Engineer: The target is the nitrite reductase (NADH) small subunit/3-phenylpropionate/trans-cinnamate dioxygenase ferredoxin subunit from Pirellulaceae.

Target sequence: MSEYENVGKVTEFEDNVGRAFSIKDRMVAVFRKGDQWYAIDDMCPHMGASLAEGYVEGNSVSCPWHAWRFCIVDGTWEDNPRTKVDCFDVKVENDEVWVRAKPTSDSTSEA

Starting minibinder: SKKYFRYQKAFQKNALKFYDLYLENGGRDGSEEEFYRLFQEILPEIRKDLGDDDDPEMVRFLRYYFSRLFDFLRAQ

Structure prediction before any mutation:
């Protein structure tokens, strides 16, 4: 239903290295972990730094400017997990990566 | 598109000012009215800097991200 946009081939993504994309009116950071794919808002809600440029450890990314930490799986903020950044759906078809700019509203987050 | 990177840069330039205004105004009632007042205080300078006074996408993008900053500040 919501339109997915192509962000490249799977081989263009390295494990634990984010890539930033402008998709419709959203800035999206896409992360690869083996055959698992995650996408969160690229703009750190603190000062707007790119989370795709952040340091990934486990399932967390640290903002490169002030080290606010967010889970790349569900967007939760480490300091207060009741608050989170938007997440986006990612799918892979025929070795190409697709992202939907409409934020996920799935039940796996503590909204 | 390059315009959204310009909007990201505008947020980066003004996020600290928004944060400071939040703190100066007591900051913790968390109301939509408080947010709109703070946002309206910073928006004119942003419009001047970007030259996009008539672009509703710019306002929508920035309102969203400043509202996110507002939400995170009141959650601290």
């Amino acid at each position: 239903m919501s339109e997915y946009e192509n962000v490249g081939k799977v081989t263009e993504f390295e494990d634990n290295v984010g890539r930033a994309f402008s998709i419709k009116d959203r800035m999206v950071a896409v992360f690869r972990k083996g055959d698992q794919w995650y996408a969160i808002d690229d703009m750190c809600p603190h000062m707007g730094a790119s989370l795709a440029e952040g340091y990934v450890e486990g399932n967390s990314v640290s903002c490169p400017w002030h080290a606010w930490r967010f889970c790349i799986v569900d967007g939760t903020w480490e300091d207060n997990p009741r608050t989170k950044v938007d997440c986006f759906d990612v799918k892979v078809e025929n070795d190409e990566v697709w992202v939907r700019a409409k934020p996920t509203s799935d039940s796996t987050s503590e909204a | 598109s390059k315009k959204y990177f310009r909007y990201q840069k505008a947020f980066q330039k003004n996020a600290l000012k928004f944060y400071d205004l939040y703190l100066e105004n007591g900051g913790r009632d968390g109301s939509e009215e408080e947010f709109y007042r703070l946002f309206q205080e910073i928006l004119p300078e942003i419009r001047k800097d970007l030259g996009d006074d008539d672009d509703p996408e710019m306002v929508r993008f920035l309102r969203y991200y400043f509202s996110r900053l507002f939400d995170f500040l009141r959650a601290q």

Analyst: Every structure and outcome discussed here is a model's prediction, not an experimental measurement.

Engineer: What do A15Q, F72L and A75K do to the binder?

Analyst: Predicted affinity decreases sharply. On binder helix 3, F72 nestles among the target's P45, W68, F70, W77, T83 and K84, whereas leucine reaches only P45. K75 loses alanine's backbone hydrogen bond to target N80, while position 15, on helix 1, still touches target M47. Leucine probably underfills an aromatic pocket, though its effect isn't isolated.

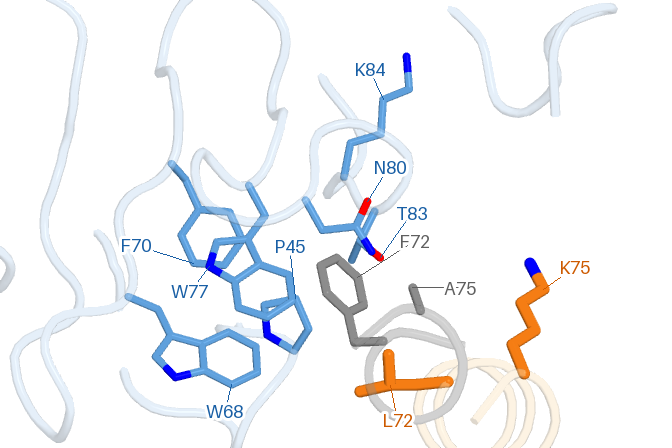
F72L and A75K near target P45, W68, W77 and N80, with old side chains gray, new ones orange and target residues blue. Dashes in these pictures mark polar contacts in a single prediction; the text counts only contacts that most of the models share.

Engineer: Back on the starting template, what about Y4R, L69F and A75S?

Analyst: That set is predicted to be deleterious. On helix 1, R4 trades tyrosine's contact with target D25 for S22 and a hydrogen bond to the K24 backbone. F69 touches target M47 as well as H46. However, hydrogen bonds to the target's G48, N80 and K84 disappear, which may outweigh those gains.

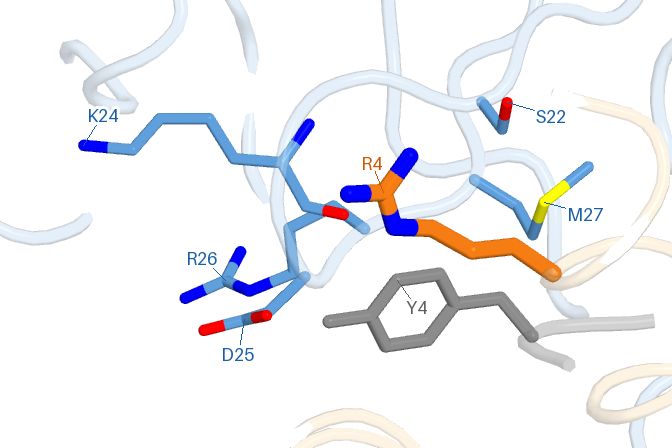
Y4R beside target S22, K24 and D25.

Engineer: And Q8K, Y64R and L69Q?

Analyst: These are expected to enhance affinity, and the variant becomes the template. K8 exchanges a hydrogen bond to the target's G48 backbone for a salt bridge with D42. R64 gives up tyrosine's hydrogen bonds to target R26 and D86, engaging both the charge and the backbone of D25, despite the positive R26 nearby. Q69 hydrogen-bonds to the backbone of target H46, a residue leucine merely touched. Pairing with the aspartates plausibly helps, but the credit belongs to the set.

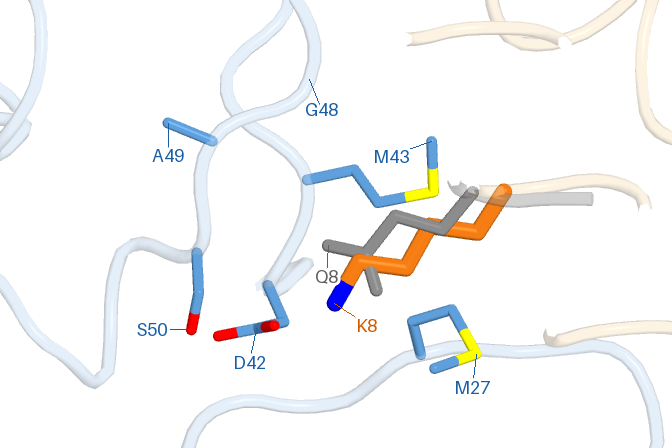
Q8K with target D42, M43 and G48.

Engineer: How does that template respond to Q12H, L16I and R68D?

Analyst: With a large decrease in predicted affinity. No reliable binding arrangement emerges, so I can only describe what is at stake. In the template, Q12 bonds to the target's G48 backbone and touches W65, L16 meets target M47, and R68 lies against target P45 and S107. Reversing the charge at 68 may be costly on a face with several aspartates.

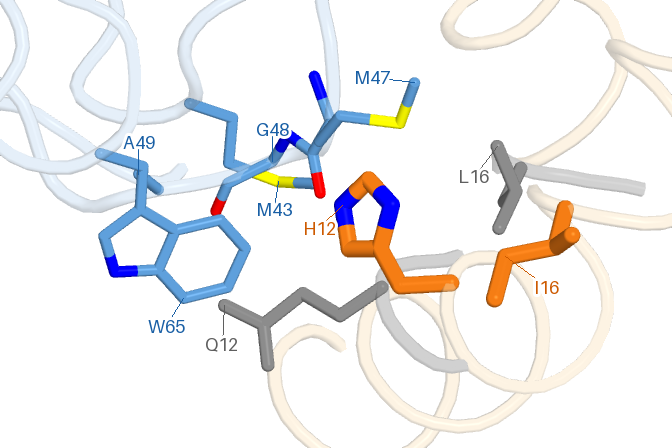
Q12H and L16I laid onto the earlier design's pose, near target M47, G48 and W65.

Engineer: What happens with E57L, R68S and A75G, all on helix 3?

Analyst: They are predicted to be strongly deleterious, and the binder's placement is uncertain. E57 has no lasting target contact to lose. Serine lacks arginine's reach toward target P45, and glycine could loosen the helix end that bonds to target N80.

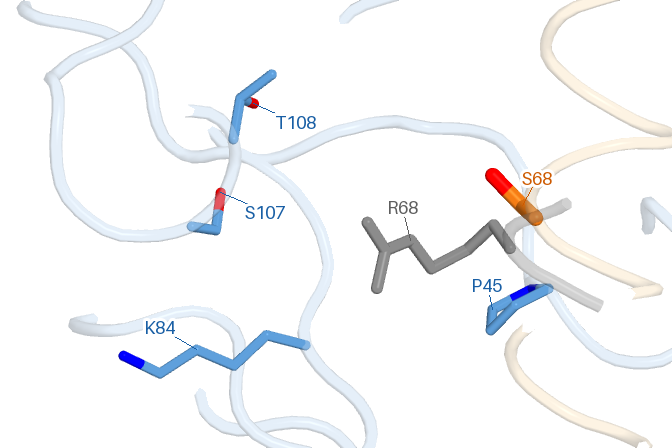
R68S near target P45, K84 and S107.

Engineer: How about S1R, F11Y and E57Y?

Analyst: Expected affinity falls steeply. Position 1 still only grazes target S22, and 57 still has no steady partner. On helix 1, Y11 keeps phenylalanine's contacts with target M43, M47 and G48 and adds hydrogen bonds to the P45 and H46 backbone, while binder R68 leaves P45. These contacts don't explain so large a drop, although burying a hydroxyl can cost more than its bonds repay.

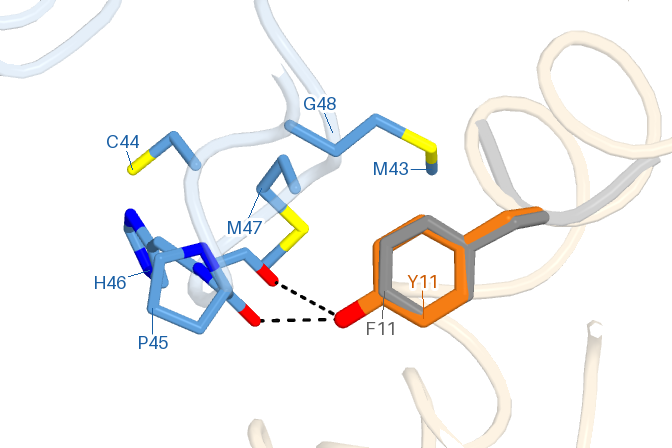
F11Y among target M43, P45, H46 and M47.

Engineer: What comes of F5H, A15L and F72H?

Analyst: They are expected to reduce affinity greatly, with no dependable model of the complex. The template's F5 rests on target S22 and M27, its A15 on M47, and its F72 in the pocket around W68 and W77. Histidine is smaller and more polar than phenylalanine, so it probably suits those largely nonpolar contacts poorly.

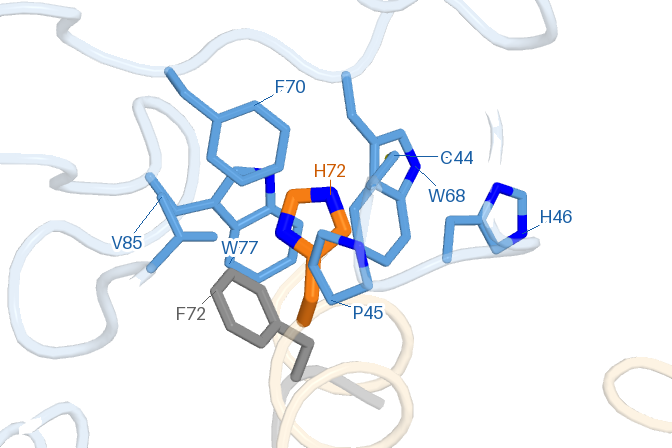
F72H laid onto the earlier design's pose, among target P45, W68, F70 and W77.

Engineer: Suppose the substitutions are Y4W, K8L and Q76E.

Analyst: Predicted affinity decreases markedly, and the new contacts can't be assigned. Leucine cannot form K8's salt bridge with target D42, which is one likely cost. Tryptophan also adds bulk where Y4 meets target K24 and D25, and glutamate adds charge where the binder's terminal Q76 touches target W77.

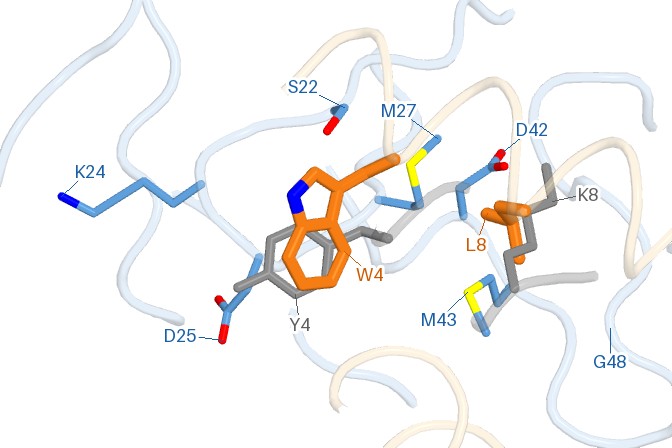
K8L and Y4W near target K24, D25, D42 and M43.

Engineer: What about Q12M, A15Q and Q76M?

Analyst: This trial is predicted to be highly deleterious. M12 stays against target G48 and W65 but loses glutamine's hydrogen bond to the G48 backbone. Q15 still meets target M47, and M76 shifts from target W77 to W68. The binder's Y19 also leaves M47, and its R68 and Q69 slip off P45. The missing bond and looser fit may both contribute.

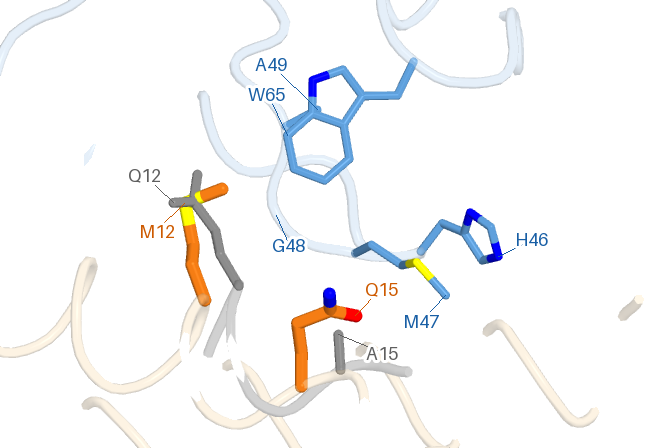
Q12M and A15Q beside target M47, G48 and W65.

Engineer: And R64Y, Y65L and A75L?

Analyst: A large reduction in affinity is expected. Restoring tyrosine at 64 removes the salt bridge and backbone bond to target D25. L65 keeps contact with target M43 but loses the hydrogen bond to D41, and binder F61 comes away from target M27 and M43. L75 retains the bond to target N80 and adds contact with T83, so the damage seems to lie around binder positions 61 to 65.

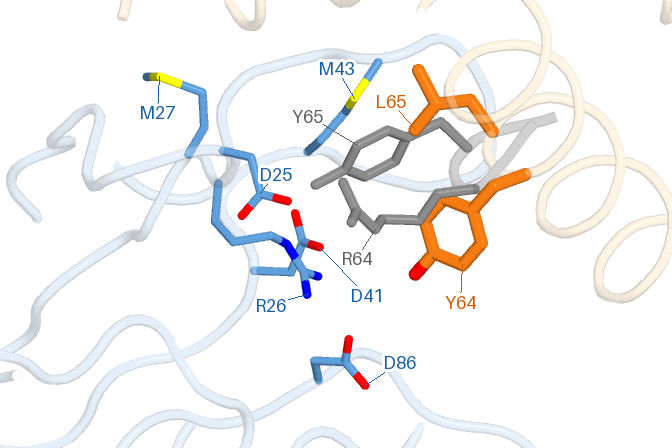
R64Y and Y65L with target D25, R26, D41 and M43.

Engineer: How do S1A, K8R and F61Y fare?

Analyst: Predicted affinity decreases. R8 preserves the salt bridge with target D42 and adds bonds to the G48 and A49 backbone, while A1 loses only a faint contact with target S22. On helix 3, however, Y61 just skims target D25 and M43, where phenylalanine sat against M27 and M43, and binder R64 loses its bond to the D25 backbone. A hydroxyl may be unwelcome beside those methionines, which could mask any benefit from R8.

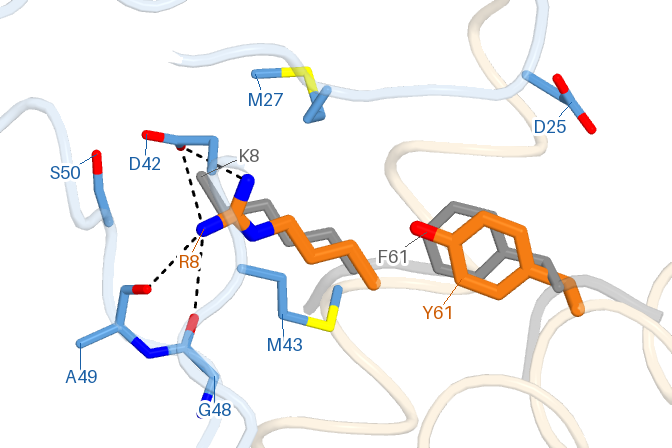
K8R and F61Y near target M27, D42, M43 and G48.

Engineer: What is the outcome for L16I, R64P and Q69Y?

Analyst: They are predicted to be severely deleterious, leaving the docking unresolved. Proline tends to disrupt a helix and cannot replace R64's pairing with target D25. Tyrosine puts a bulky ring where Q69 bonds to the target's H46 backbone, and isoleucine changes the shape facing target M47. Any of these could contribute.

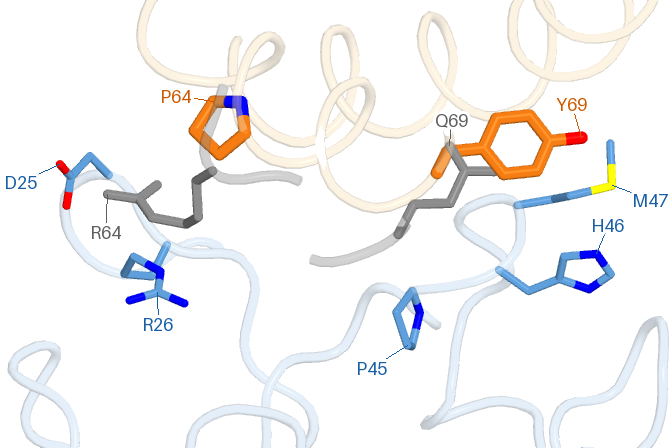
Q69Y and R64P with target D25, R26, P45 and H46.

Engineer: What about L16A, Y19E and Y65N?

Analyst: Predicted affinity increases, and all three enter the template. On helix 1, A16 only brushes target M47, and E19 swaps tyrosine's contact with M47 for a hydrogen bond to target H46. N65 stays on target M43 but gives up the bond to D41. The binder's Q69 and F72 now lean against H46 too, although some contacts with target P45 and F70 go. Closer engagement of that histidine may repay the losses, but no substitution is tested alone.

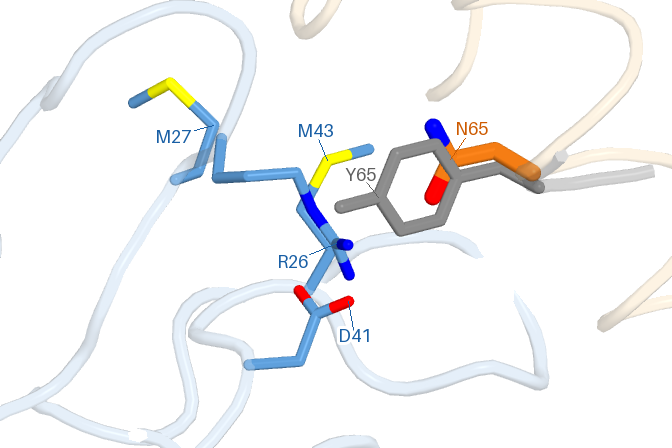
Y65N beside target D41 and M43.

Engineer: From this template, what do F11P, D71E and Q76F do?

Analyst: They are expected to reduce affinity sharply, and no trustworthy placement results. Proline removes the ring covering target M43, M47 and G48 and probably distorts helix 1. Binder D71 hardly reaches target T83, while Q76 lies against target W68 and W77. Whether phenylalanine alone would suit those tryptophans remains open.

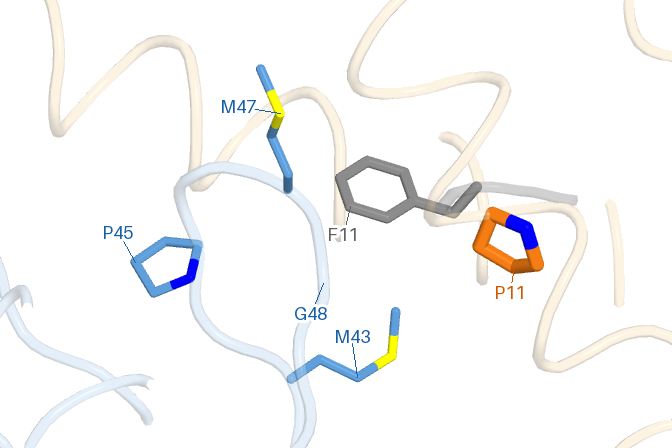
F11P laid onto the earlier design's pose, near target M43, M47 and G48.

Engineer: How about F11I, R64Q and R68N?

Analyst: Predicted affinity drops far below the template's. I11 touches target M43 but misses M47 and G48. Q64 loses the salt bridge to target D25, and N68 loses the one that R68 makes with target D86 in this template. Binder E19 also lets go of H46. Although F72 gains contacts in its pocket, they apparently cannot offset the lost ring and charge pairs.

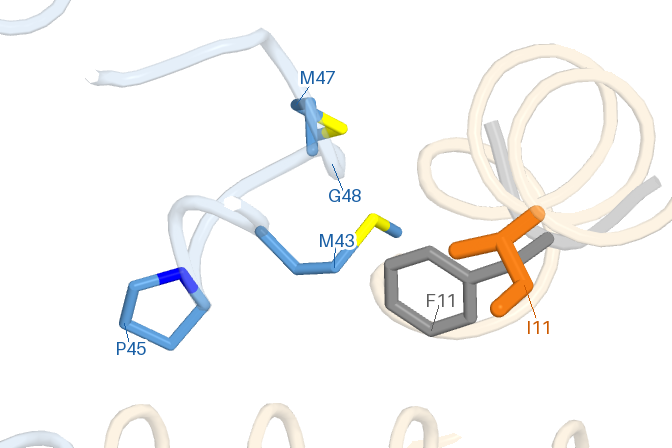
F11I with target M43, M47 and G48.

Engineer: And F11A, E19R and F72W?

Analyst: The combination is predicted to be strongly deleterious, with a geometry too uncertain to read. Alanine strips away most of the side chain facing target M43 and M47, arginine reverses the charge beside target H46, and tryptophan may be too large for the pocket at target W68 and W77.

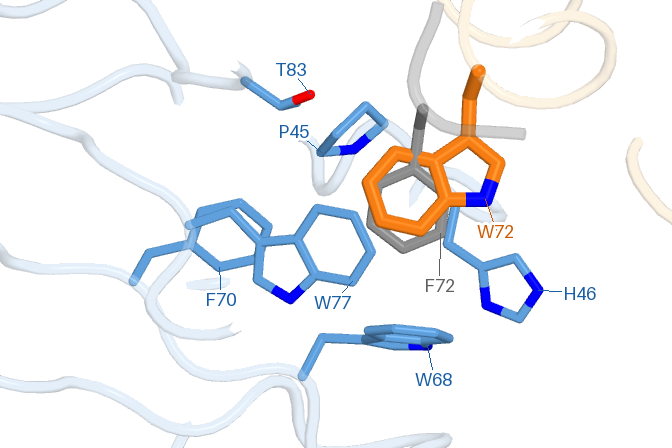
F72W among target P45, H46, W68 and W77.

Engineer: Which design comes out best overall?

Analyst: The one combining Q8K, Y64R and L69Q with L16A, Y19E and Y65N. Its predicted affinity is far above the starting design's, and its interface is modelled with confidence.

Final sequence: SKKYFRYKKAFQKNAAKFEDLYLENGGRDGSEEEFYRLFQEILPEIRKDLGDDDDPEMVRFLRRNFSRQFDFLRAQ

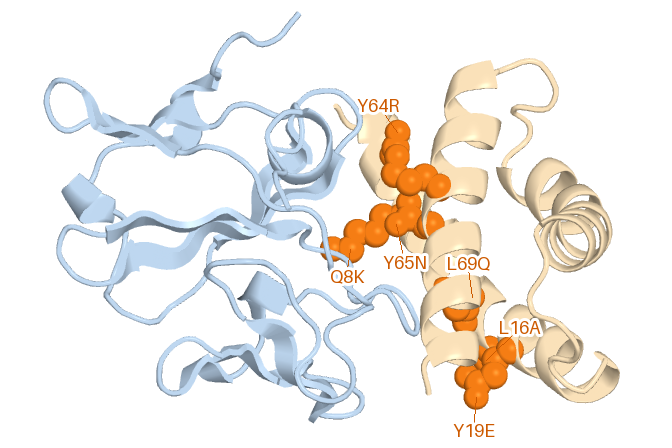
The whole final complex, with the target pale blue, the binder pale orange and side chains that differ from the start as orange spheres.

Engineer: So what does this target want from a binder?

Analyst: The predictions favor nonpolar anchors surrounded by matched polar groups, though every preference is inferred from grouped substitutions. The anchors are phenylalanines: binder F11 on target M43, M47 and G48, F61 on target M27 and M43, and F72 among target P45, H46, W68 and W77.

Around them, the predictions favor positive side chains at binder positions 8, 64 and 68, facing target D42, D25 and D86 respectively. Glutamines at 12 and 69 bond to the target backbone at G48 and H46, and glutamate at 19 bonds to H46. Small residues serve at binder positions 15 and 16, and asparagine suffices at 65.

They disfavor sets that resize the phenylalanines or make them more polar, remove those positive charges, or put proline in a contacting helix. Extra hydrogen bonds are no guarantee of higher predicted affinity, especially when an anchor changes with them.